# A nanobody against a nuclear transport factor 2 family protein

A tryptophan just short of the C terminus marked one edge of the site on this target, a nuclear transport factor 2 family protein from Actinomycetes. Nearby lay a proline-bearing loop, acidic strand residues and arginines in helices. Every structure and binding effect described here was computed, not measured.

Target sequence: MDAMRLDEVGVREQLVGAALDYLDGWFDGDVDRMRRALHPSLAKRSPGPDGELDELSAAWLVGATAEGRGRSRDVPDRAIDVEVVDVHGDIAAVVVRSAVYREYLHLVRDQAGWRIINVLWAWT

Starting nanobody sequence: DVQLQESGGGLVQAGGSLRLSCAASGSLGDMYSVGWWRQAPGKEREFVARILFSGKIRLADSVKGRFTISIDSAENTLALQMNRLKPEDTAVYYCFAQGQRSYWGQGTQVTVSS

Co-folded model of the target and the binder:
């Protein structure tokens, strides 16, 4: 492995880890995983009925995770698949597919690591 | 599958009030959206009010200031308080919930006489 390939593997693993912290954290009600995965300025949006966007914050998601709202949506087979679409310096795009959700993630890297800053999601 | 059952419809004079209730077999708080739609004879079904997953409430312009929507999590019911009713509010009112699928109730008739 050359240095560029090794670095790409490490970054891919970090991005997959953040996506799993987010989605498994949600389903498990694991606040520490959720908080670790999210940038404080996160905006999570979905198209609603009649085209109205719904918007959630990082704080809202951490609170909802603590309340177990993700547990109530869990299924026996989560079928989580994480696809790293692109990495460019300190920004990345990731698609997460699960039995329940389709989610398009943007991540940013700083000294704290890779964290999710945008989510666009819908029901699978 | 989630089953939705409306109640509280009836005949009321203009200016009066009614409260609709929707009982659900599954958790309403876990839906992307829950709300009310209505259909008058010969017209298309139209949006009345909804509560989004975030807790955000939306009301149709025609009912703002007159209708209030709420969820009772303990009873797992969705309510629509309708005040200052007008003949134009006459319709069948449908409870609606959206998760992975869309679920509709059977409807309850509201008739507002002048």
């Amino acid at each position: 492995m050359d240095a560029m390939r090794l670095d790409e593997v490490g970054v891919r693993e970090q991005l997959v880890g953040a996506a799993l912290d987010y989605l498994d954290g949600w389903f498990d009600g694991d606040v520490d995983r959720m908080r670790r995965a999210l940038h404080p300025s996160l905006a999570k949006r979905s198209p609603g009925p009649d085209g109205e966007l719904d918007e959630l914050s990082a704080a809202w998601l951490v609170g909802a995770t603590a309340e177990g709202r993700g547990r109530s949506r869990d299924v026996p087979d989560r079928a989580i698949d994480v696809e790293v679409v692109d990495v460019h310096g300190d920004i990345a795009a990731v698609v997460v597919r699960s039995a329940v959700y389709r989610e398009y993630l943007h991540l940013v890297r700083d000294q704290a690591g890779w964290r999710i800053i945008n989510v666009l999601w819908a029901w699978t | 599958d989630v089953q939705l059952q409306e109640s509280g419809g009836g005949l009321v004079q203009a200016g009066g009030s009614l409260r609709l209730s929707c009982a659900a077999s599954g958790s309403l708080g876990d839906m992307y959206s829950v709300g009310w739609w209505r259909q008058a004879p010969g017209k298309e079904r139209e949006f009345v009010a909804r509560i989004l997953f975030s807790g955000k409430i939306r009301l149709a312009d025609s009912v703002k200031g007159r209708f209030t929507i709420s969820i009772d999590s303990a009873e797992n019911t969705l309510a629509l308080q309708m005040n200052r009713l007008k003949p134009e509010d006459t319709a069948v009112y449908y409870c609606f919930a959206q998760g992975q699928r869309s679920y509709w109730g059977q409807g309850t008739q509201v008739t507002v006489s002048s």

Numbering ran sequentially along each chain rather than by an antibody scheme. Each variant was made from, and compared with, the best design so far, called the baseline.

## The aromatic residues and CDR2

The first variant combined p.Tyr32Arg and p.Phe53Gly. In CDR1, Tyr32 had hydrogen-bonded to target Ser46 and nestled against Pro49, Trp121 and Trp123; in CDR2, Phe53 had touched target Trp26, Leu56, Trp60, Arg69 and Arg73. Once both swaps were made, the binder was predicted to grip far more loosely, and the baseline stayed. No reliable pose emerged, so neither swap could be singled out.

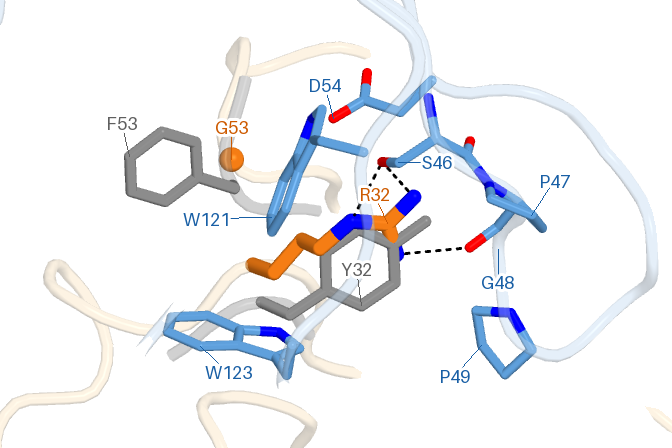
Swaps p.Tyr32Arg and p.Phe53Gly, with old side chains gray, new ones orange, and target residues including Ser46, Trp121 and Trp123 blue. The close-ups each come from a single predicted structure, whose polar contacts are dashed; a bond that most other predictions lack is treated as absent in the text.

The swap p.Leu52Ile changed a CDR2 residue that rested against target Asp54. With it introduced, predicted affinity rose, and this became the baseline. Ile52 kept that contact, while binder Tyr32 gained a hydrogen bond to Asp54 and framework Trp37 reached target Pro49 and Asp50. Backbone bonds from CDR2 to Asp54 and a salt bridge to target Glu52 disappeared. Branching nearer the backbone may have reseated the loop.

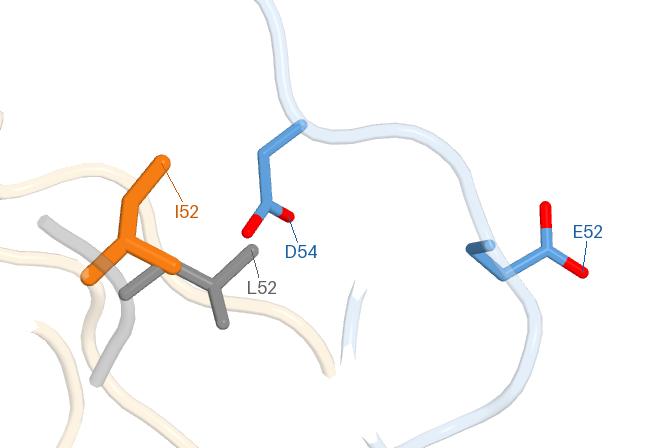
Swap p.Leu52Ile beside target Glu52 and Asp54.

Next, p.Phe53Leu replaced the ring that now lay against target Trp26, Trp60 and Arg69. This variant's predicted affinity was maintained, and the baseline was unchanged. Leu53 touched only Trp60, suggesting that the ring's wider reach contributed little overall.

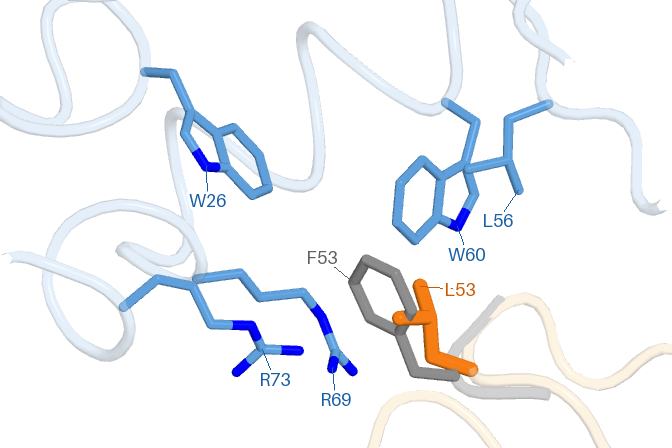
Swap p.Phe53Leu with target Trp26, Trp60 and Arg69.

The swaps p.Ser54Asn and p.Gly99Ala came together. Binder Ser54 had touched target Trp60, and Gly99 in CDR3 had a backbone hydrogen bond to target Trp123. Once they were made, the binder was expected to hold on more tightly, and both were carried forward. Asn54 reached target Leu56 as well as Trp60, while Ala99 kept the backbone bond. The longer amide may have filled its space better, though its effect was not isolated.

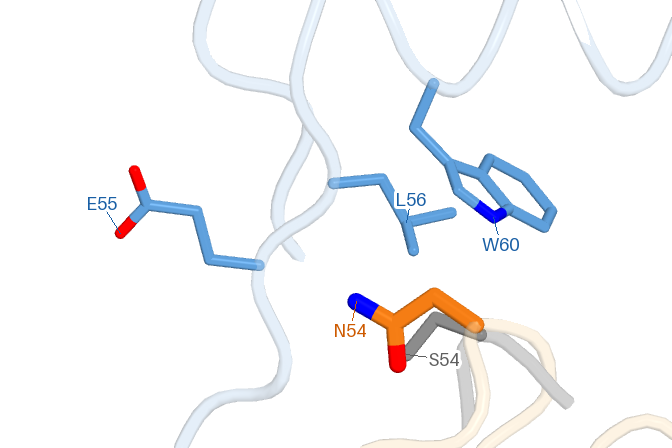
Swap p.Ser54Asn near target Glu55, Leu56 and Trp60.

Another variant paired p.Phe53Gln, at the ring contacting target Trp26, Trp60, Arg69 and Arg73, with p.Asn54Glu, at the amide against Leu56 and Trp60. With these introduced, modelled affinity fell, and neither was kept. Gln53 retained only Trp60, which Glu54 scarcely reached. A carboxylate plausibly suited this hydrophobic patch poorly, particularly with acidic target residues nearby.

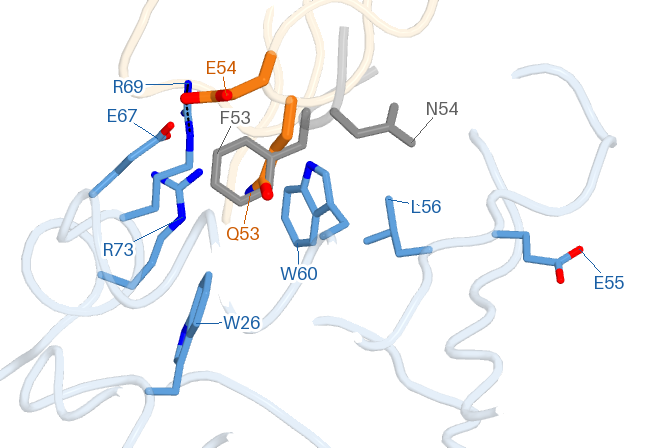
Swaps p.Phe53Gln and p.Asn54Glu among target Glu55, Leu56, Trp60 and Arg69.

## The target's proline loop and tryptophans

In the p.Tyr32Arg and p.Arg50Tyr variant, the binder gave up a tyrosine touching target Asp54, Trp121 and Trp123, and a CDR2 arginine that lay on Pro49 and formed salt bridges with Asp50 and Asp54. Its predicted affinity decreased sharply, and it was set aside. No dependable pose was found. Losing aromatic packing and charge pairing together was a possible cause.

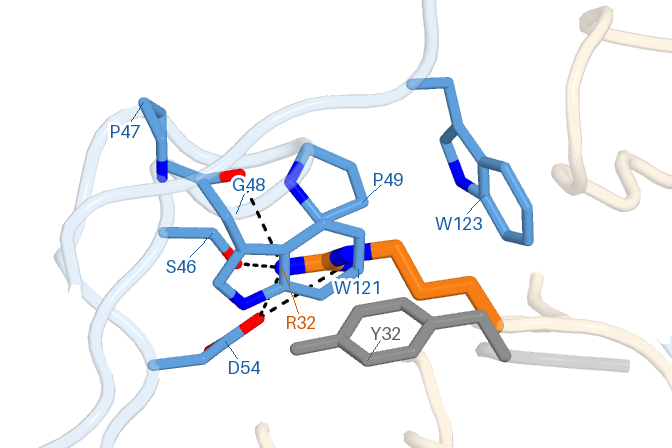
Swap p.Tyr32Arg with target Asp54, Trp121 and Trp123.

In CDR3, p.Gln98Glu altered a residue that only grazed target Pro49 and Trp123, and p.Ala99Gly altered one bonded to Trp123 through its backbone. Once both were made, the predicted grip was about as tight as before, so the baseline stood. Glu98 leaned on Pro49 and hydrogen-bonded to Trp123, and Gly99 preserved the backbone bond. The alanine's methyl seemed dispensable, unless Glu98 compensated for it.

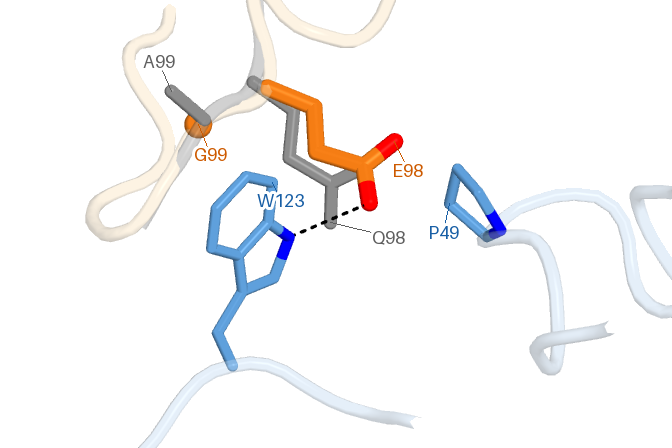
Swaps p.Gln98Glu and p.Ala99Gly beside target Pro49 and Trp123.

The swap p.Ala99Leu enlarged that same residue, whose only contact was the backbone bond to target Trp123. With leucine introduced, computed affinity held steady, and alanine stayed. Leu99 added packing against target Arg73 and Trp123, but binder Gln100 lost its hydrogen bond to the backbone of the target's Ala99. The gain and loss may have cancelled.

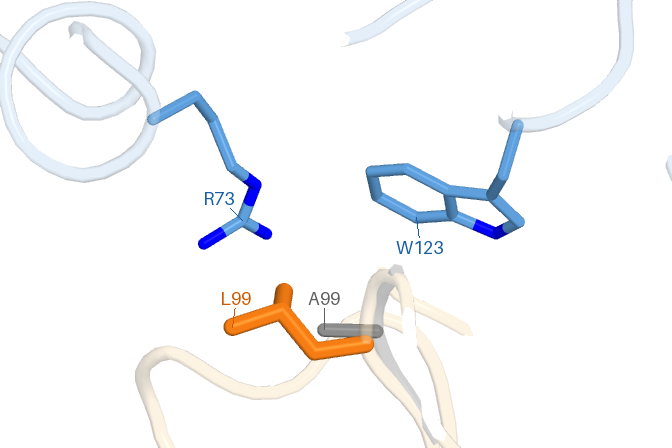
Swap p.Ala99Leu with target Arg73 and Trp123.

## The target's helices and acidic patch

The swaps p.Asp30His and p.Asn54Phe were tried together. Asp30 in CDR1 had a backbone bond to target Arg73, and Asn54 had sat against target Leu56 and Trp60. The variant's predicted affinity decreased, and it was dropped. His30 kept the backbone bond, but Phe54 left both partners for target Arg69. The ring may have been too bulky, although losing an acid near Arg73 could also have mattered.

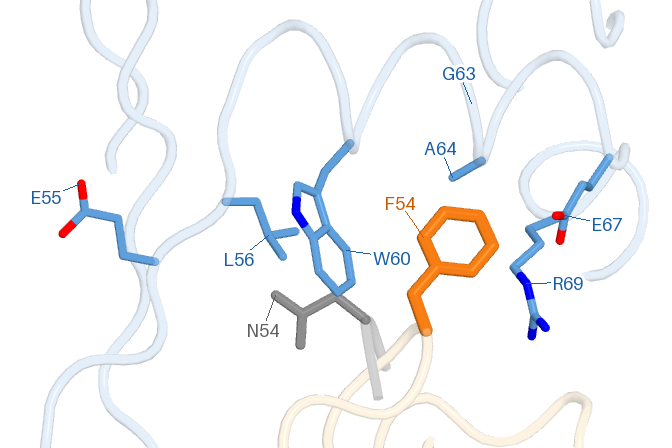
Swap p.Asn54Phe among target Leu56, Trp60 and Arg69.

Two binder arginines changed in p.Arg50His and p.Arg58Asn. Arg50 had formed salt bridges with target Asp50 and Asp54, while Arg58 had paired with Asp50 and touched Glu52. Once these swaps were made, the binder was predicted to grip much more loosely, and both arginines were retained. His50 lay against target Pro49 and Asp50, Asn58 hardly reached Asp50, and binder Trp37 lost its contacts with that loop. The salt bridges were gone, suggesting that this acidic surface favored long, positive side chains.

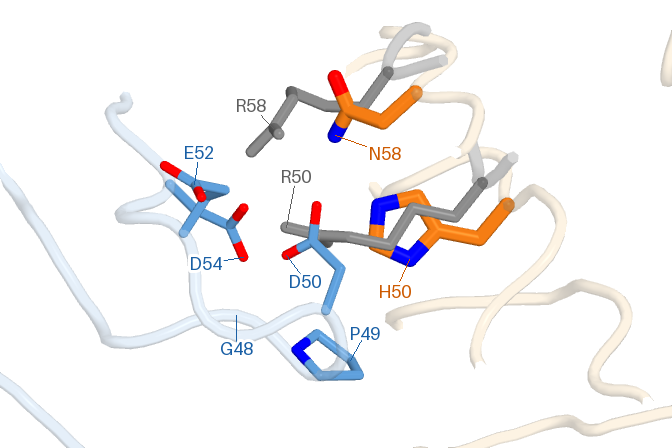
Swaps p.Arg50His and p.Arg58Asn facing target Pro49, Asp50, Glu52 and Asp54.

The next pair was p.Tyr32Leu and p.Ile52Pro. Both old residues had contacted target Asp54, with the tyrosine hydrogen-bonding to it and also touching Trp121 and Trp123. With the pair introduced, predicted affinity fell, leaving the baseline in place. Leu32 still met both tryptophans but had no hydroxyl to offer Asp54. Pro52 kept its contact, yet binder Asn54 came away from target Trp60. Either the missing bond or a proline-distorted CDR2 could have been responsible.

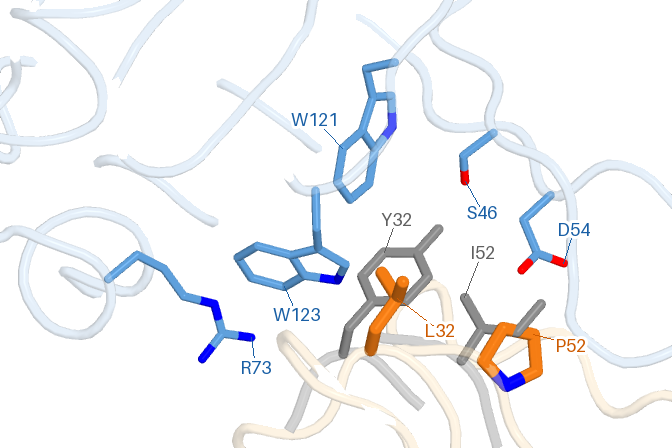
Swaps p.Tyr32Leu and p.Ile52Pro with target Asp54, Trp121 and Trp123.

On its own, p.Asp30Glu lengthened the acid whose backbone bonded to target Arg73. This variant's expected affinity was maintained, and it was not adopted. Glu30 kept that bond and added packing and a hydrogen bond with target Ser72. Those contacts may have only repaid the cost of ordering a more flexible side chain.

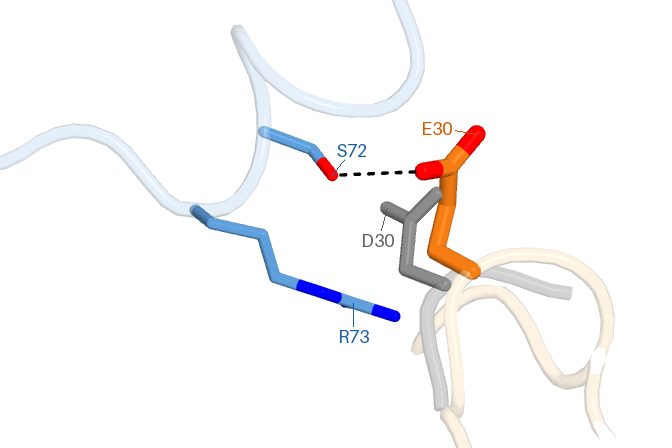
Swap p.Asp30Glu beside target Ser72 and Arg73.

## Around target Pro49

The swap p.Phe96Tyr added a hydroxyl to a CDR3 ring resting on target Pro49. Once it was made, the modelled grip matched that of the baseline, which stayed. Tyr96 packed in the same way, and its hydroxyl found no partner on the target, probably explaining the lack of effect.

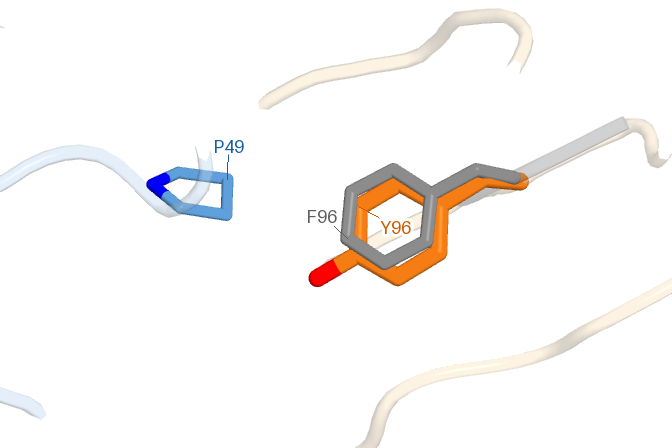
Swap p.Phe96Tyr against target Pro49.

Then p.Met31Gln changed a CDR1 residue that merely brushed target Arg73, while p.Arg50Lys changed the arginine spanning target Pro49, Asp50 and Asp54. With both introduced, predicted affinity fell steeply, and they were discarded. The complex could not be modelled with confidence. Lysine kept the charge but lacked the flat guanidinium group that can engage two carboxylates. That was a plausible explanation, although Met31 might also have supported the shape of its loop.

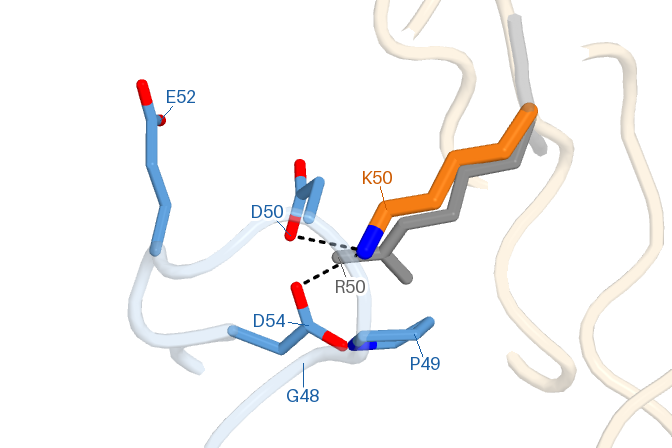
Swap p.Arg50Lys with target Pro49, Asp50 and Asp54.

## CDR1 and its neighboring loops

The swaps p.Gly29Tyr and p.Ala99Ile enlarged two binder residues that made backbone bonds, to target Arg69 and Trp123 respectively. The variant's predicted affinity decreased greatly, and the baseline remained. Both bonds survived; Tyr29 also lay on Arg69 and hydrogen-bonded to target Glu67, and Ile99 touched target Arg73. Binder Gln100 lost its bond to target Ala99, but that had also happened with the tolerated Leu99. The contacts did not explain the decline.

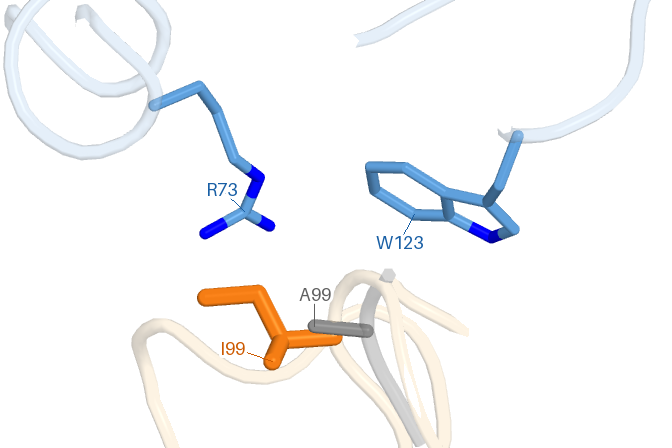
Swap p.Ala99Ile with target Arg73 and Trp123.

Another variant joined p.Tyr32Arg with p.Phe53Leu. The tyrosine had contacted target Asp54, Trp121 and Trp123, and the phenylalanine Trp26, Trp60, Arg69 and Arg73. Once both were replaced, the binder was expected to grip more loosely, so neither swap was kept. Arg32 gained a salt bridge to Asp54 and hydrogen bonds to target Ser46 and Pro47, but lost Trp123. Leu53 touched target Leu56 and Trp60. Since Leu53 alone had been neutral on an earlier baseline, Arg32 was the likelier cause, its polar bonds perhaps a poor exchange for aromatic packing.

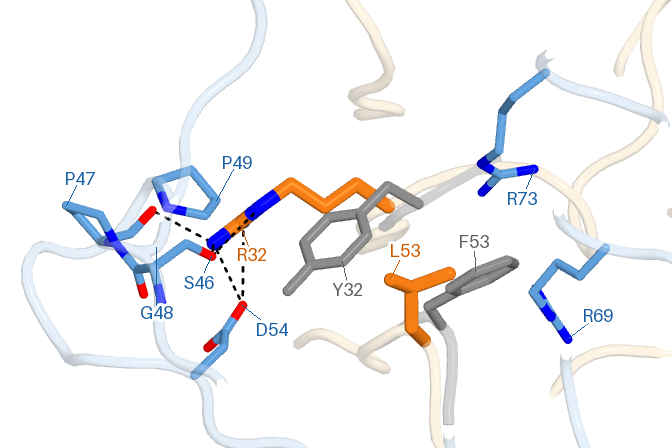
Swaps p.Tyr32Arg and p.Phe53Leu with target Ser46, Pro47, Asp54 and Arg69.

In the p.Gly29Ser and p.Phe53Ala variant, both old residues had backbone bonds to target Arg69, and the ring had also touched Trp26, Trp60, Arg69 and Arg73. With these swaps introduced, predicted affinity rose, giving a new baseline. Ser29 kept its bond, and Ala53 touched only Trp60. Binder Asp30 gained a hydrogen bond to target Ser72 and a salt bridge to Arg73, and Met31 gained a backbone bond to Arg69, although binder Phe96 left target Pro49. Removing the ring may have let CDR1 settle against the helix, but serine could have contributed too.

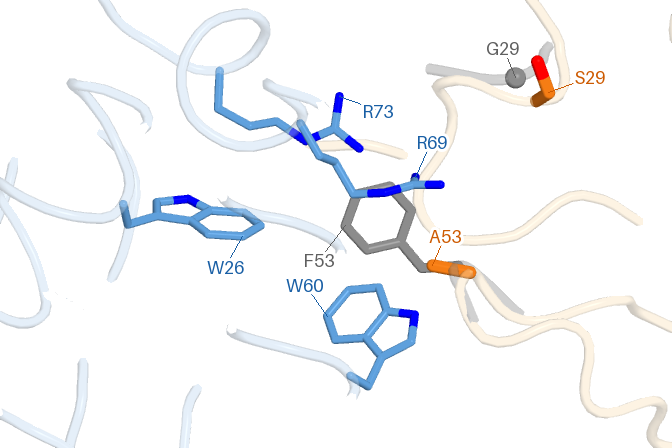
Swaps p.Phe53Ala and p.Gly29Ser with target Trp26, Trp60, Arg69 and Arg73.

The swaps p.Asp30Arg and p.Ala53Asn replaced the acid engaging target Ser72 and Arg73 and the alanine touching Trp60. This variant's computed affinity decreased, and the baseline held. Arg30 retained only the backbone bond to Arg73, Asn53 still touched Trp60, and binder Met31 lost its bond to target Arg69. A positive charge beside the target's arginines was probably unfavorable, though the two swaps were not separated.

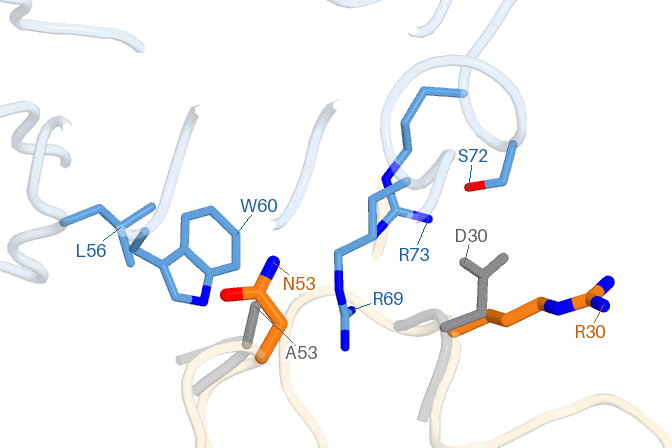
Swaps p.Asp30Arg and p.Ala53Asn with target Trp60, Arg69, Ser72 and Arg73.

## The whole interface

The best design carried p.Gly29Ser, p.Leu52Ile, p.Phe53Ala, p.Ser54Asn and p.Gly99Ala. It was predicted to bind far better than the starting nanobody, with a confidently modelled interface.

Final sequence: DVQLQESGGGLVQAGGSLRLSCAASGSLSDMYSVGWWRQAPGKEREFVARIIANGKIRLADSVKGRFTISIDSAENTLALQMNRLKPEDTAVYYCFAQAQRSYWGQGTQVTVSS

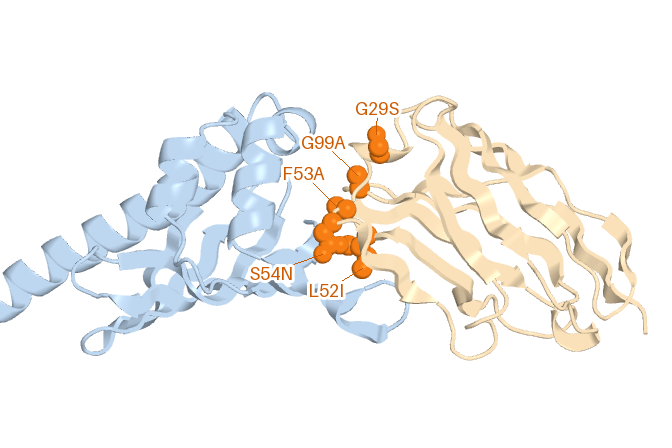
The final complex, with the target pale blue, the binder pale orange, and side chains that differ from the start as orange spheres.

The predictions favored binder arginines at 50 and 58 facing the target's acidic Asp50, Glu52 and Asp54, and a tyrosine at 32 that could both bond to Asp54 and pack against Trp121 and Trp123. Every variant replacing one of these fared worse, although always with a second swap present. In CDR2, they favored isoleucine over leucine at 52, with a small residue at 53 and a neutral amide at 54 against target Trp60. In CDR1, they favored a small residue at 29 and an acid at 30, beside target Arg69, Ser72 and Arg73. Binder position 99 held target Trp123 through its backbone and accepted glycine, alanine or leucine.

The changes to avoid, on evidence from paired swaps, were loss of the arginines or Tyr32, a bulky ring at 29 or 54, an acid at 54, proline at 52 and a positive charge at 30. Extra contacts alone often brought no predicted gain; the models favored matched charges and modest side chains that appeared to let the loops sit together on the target.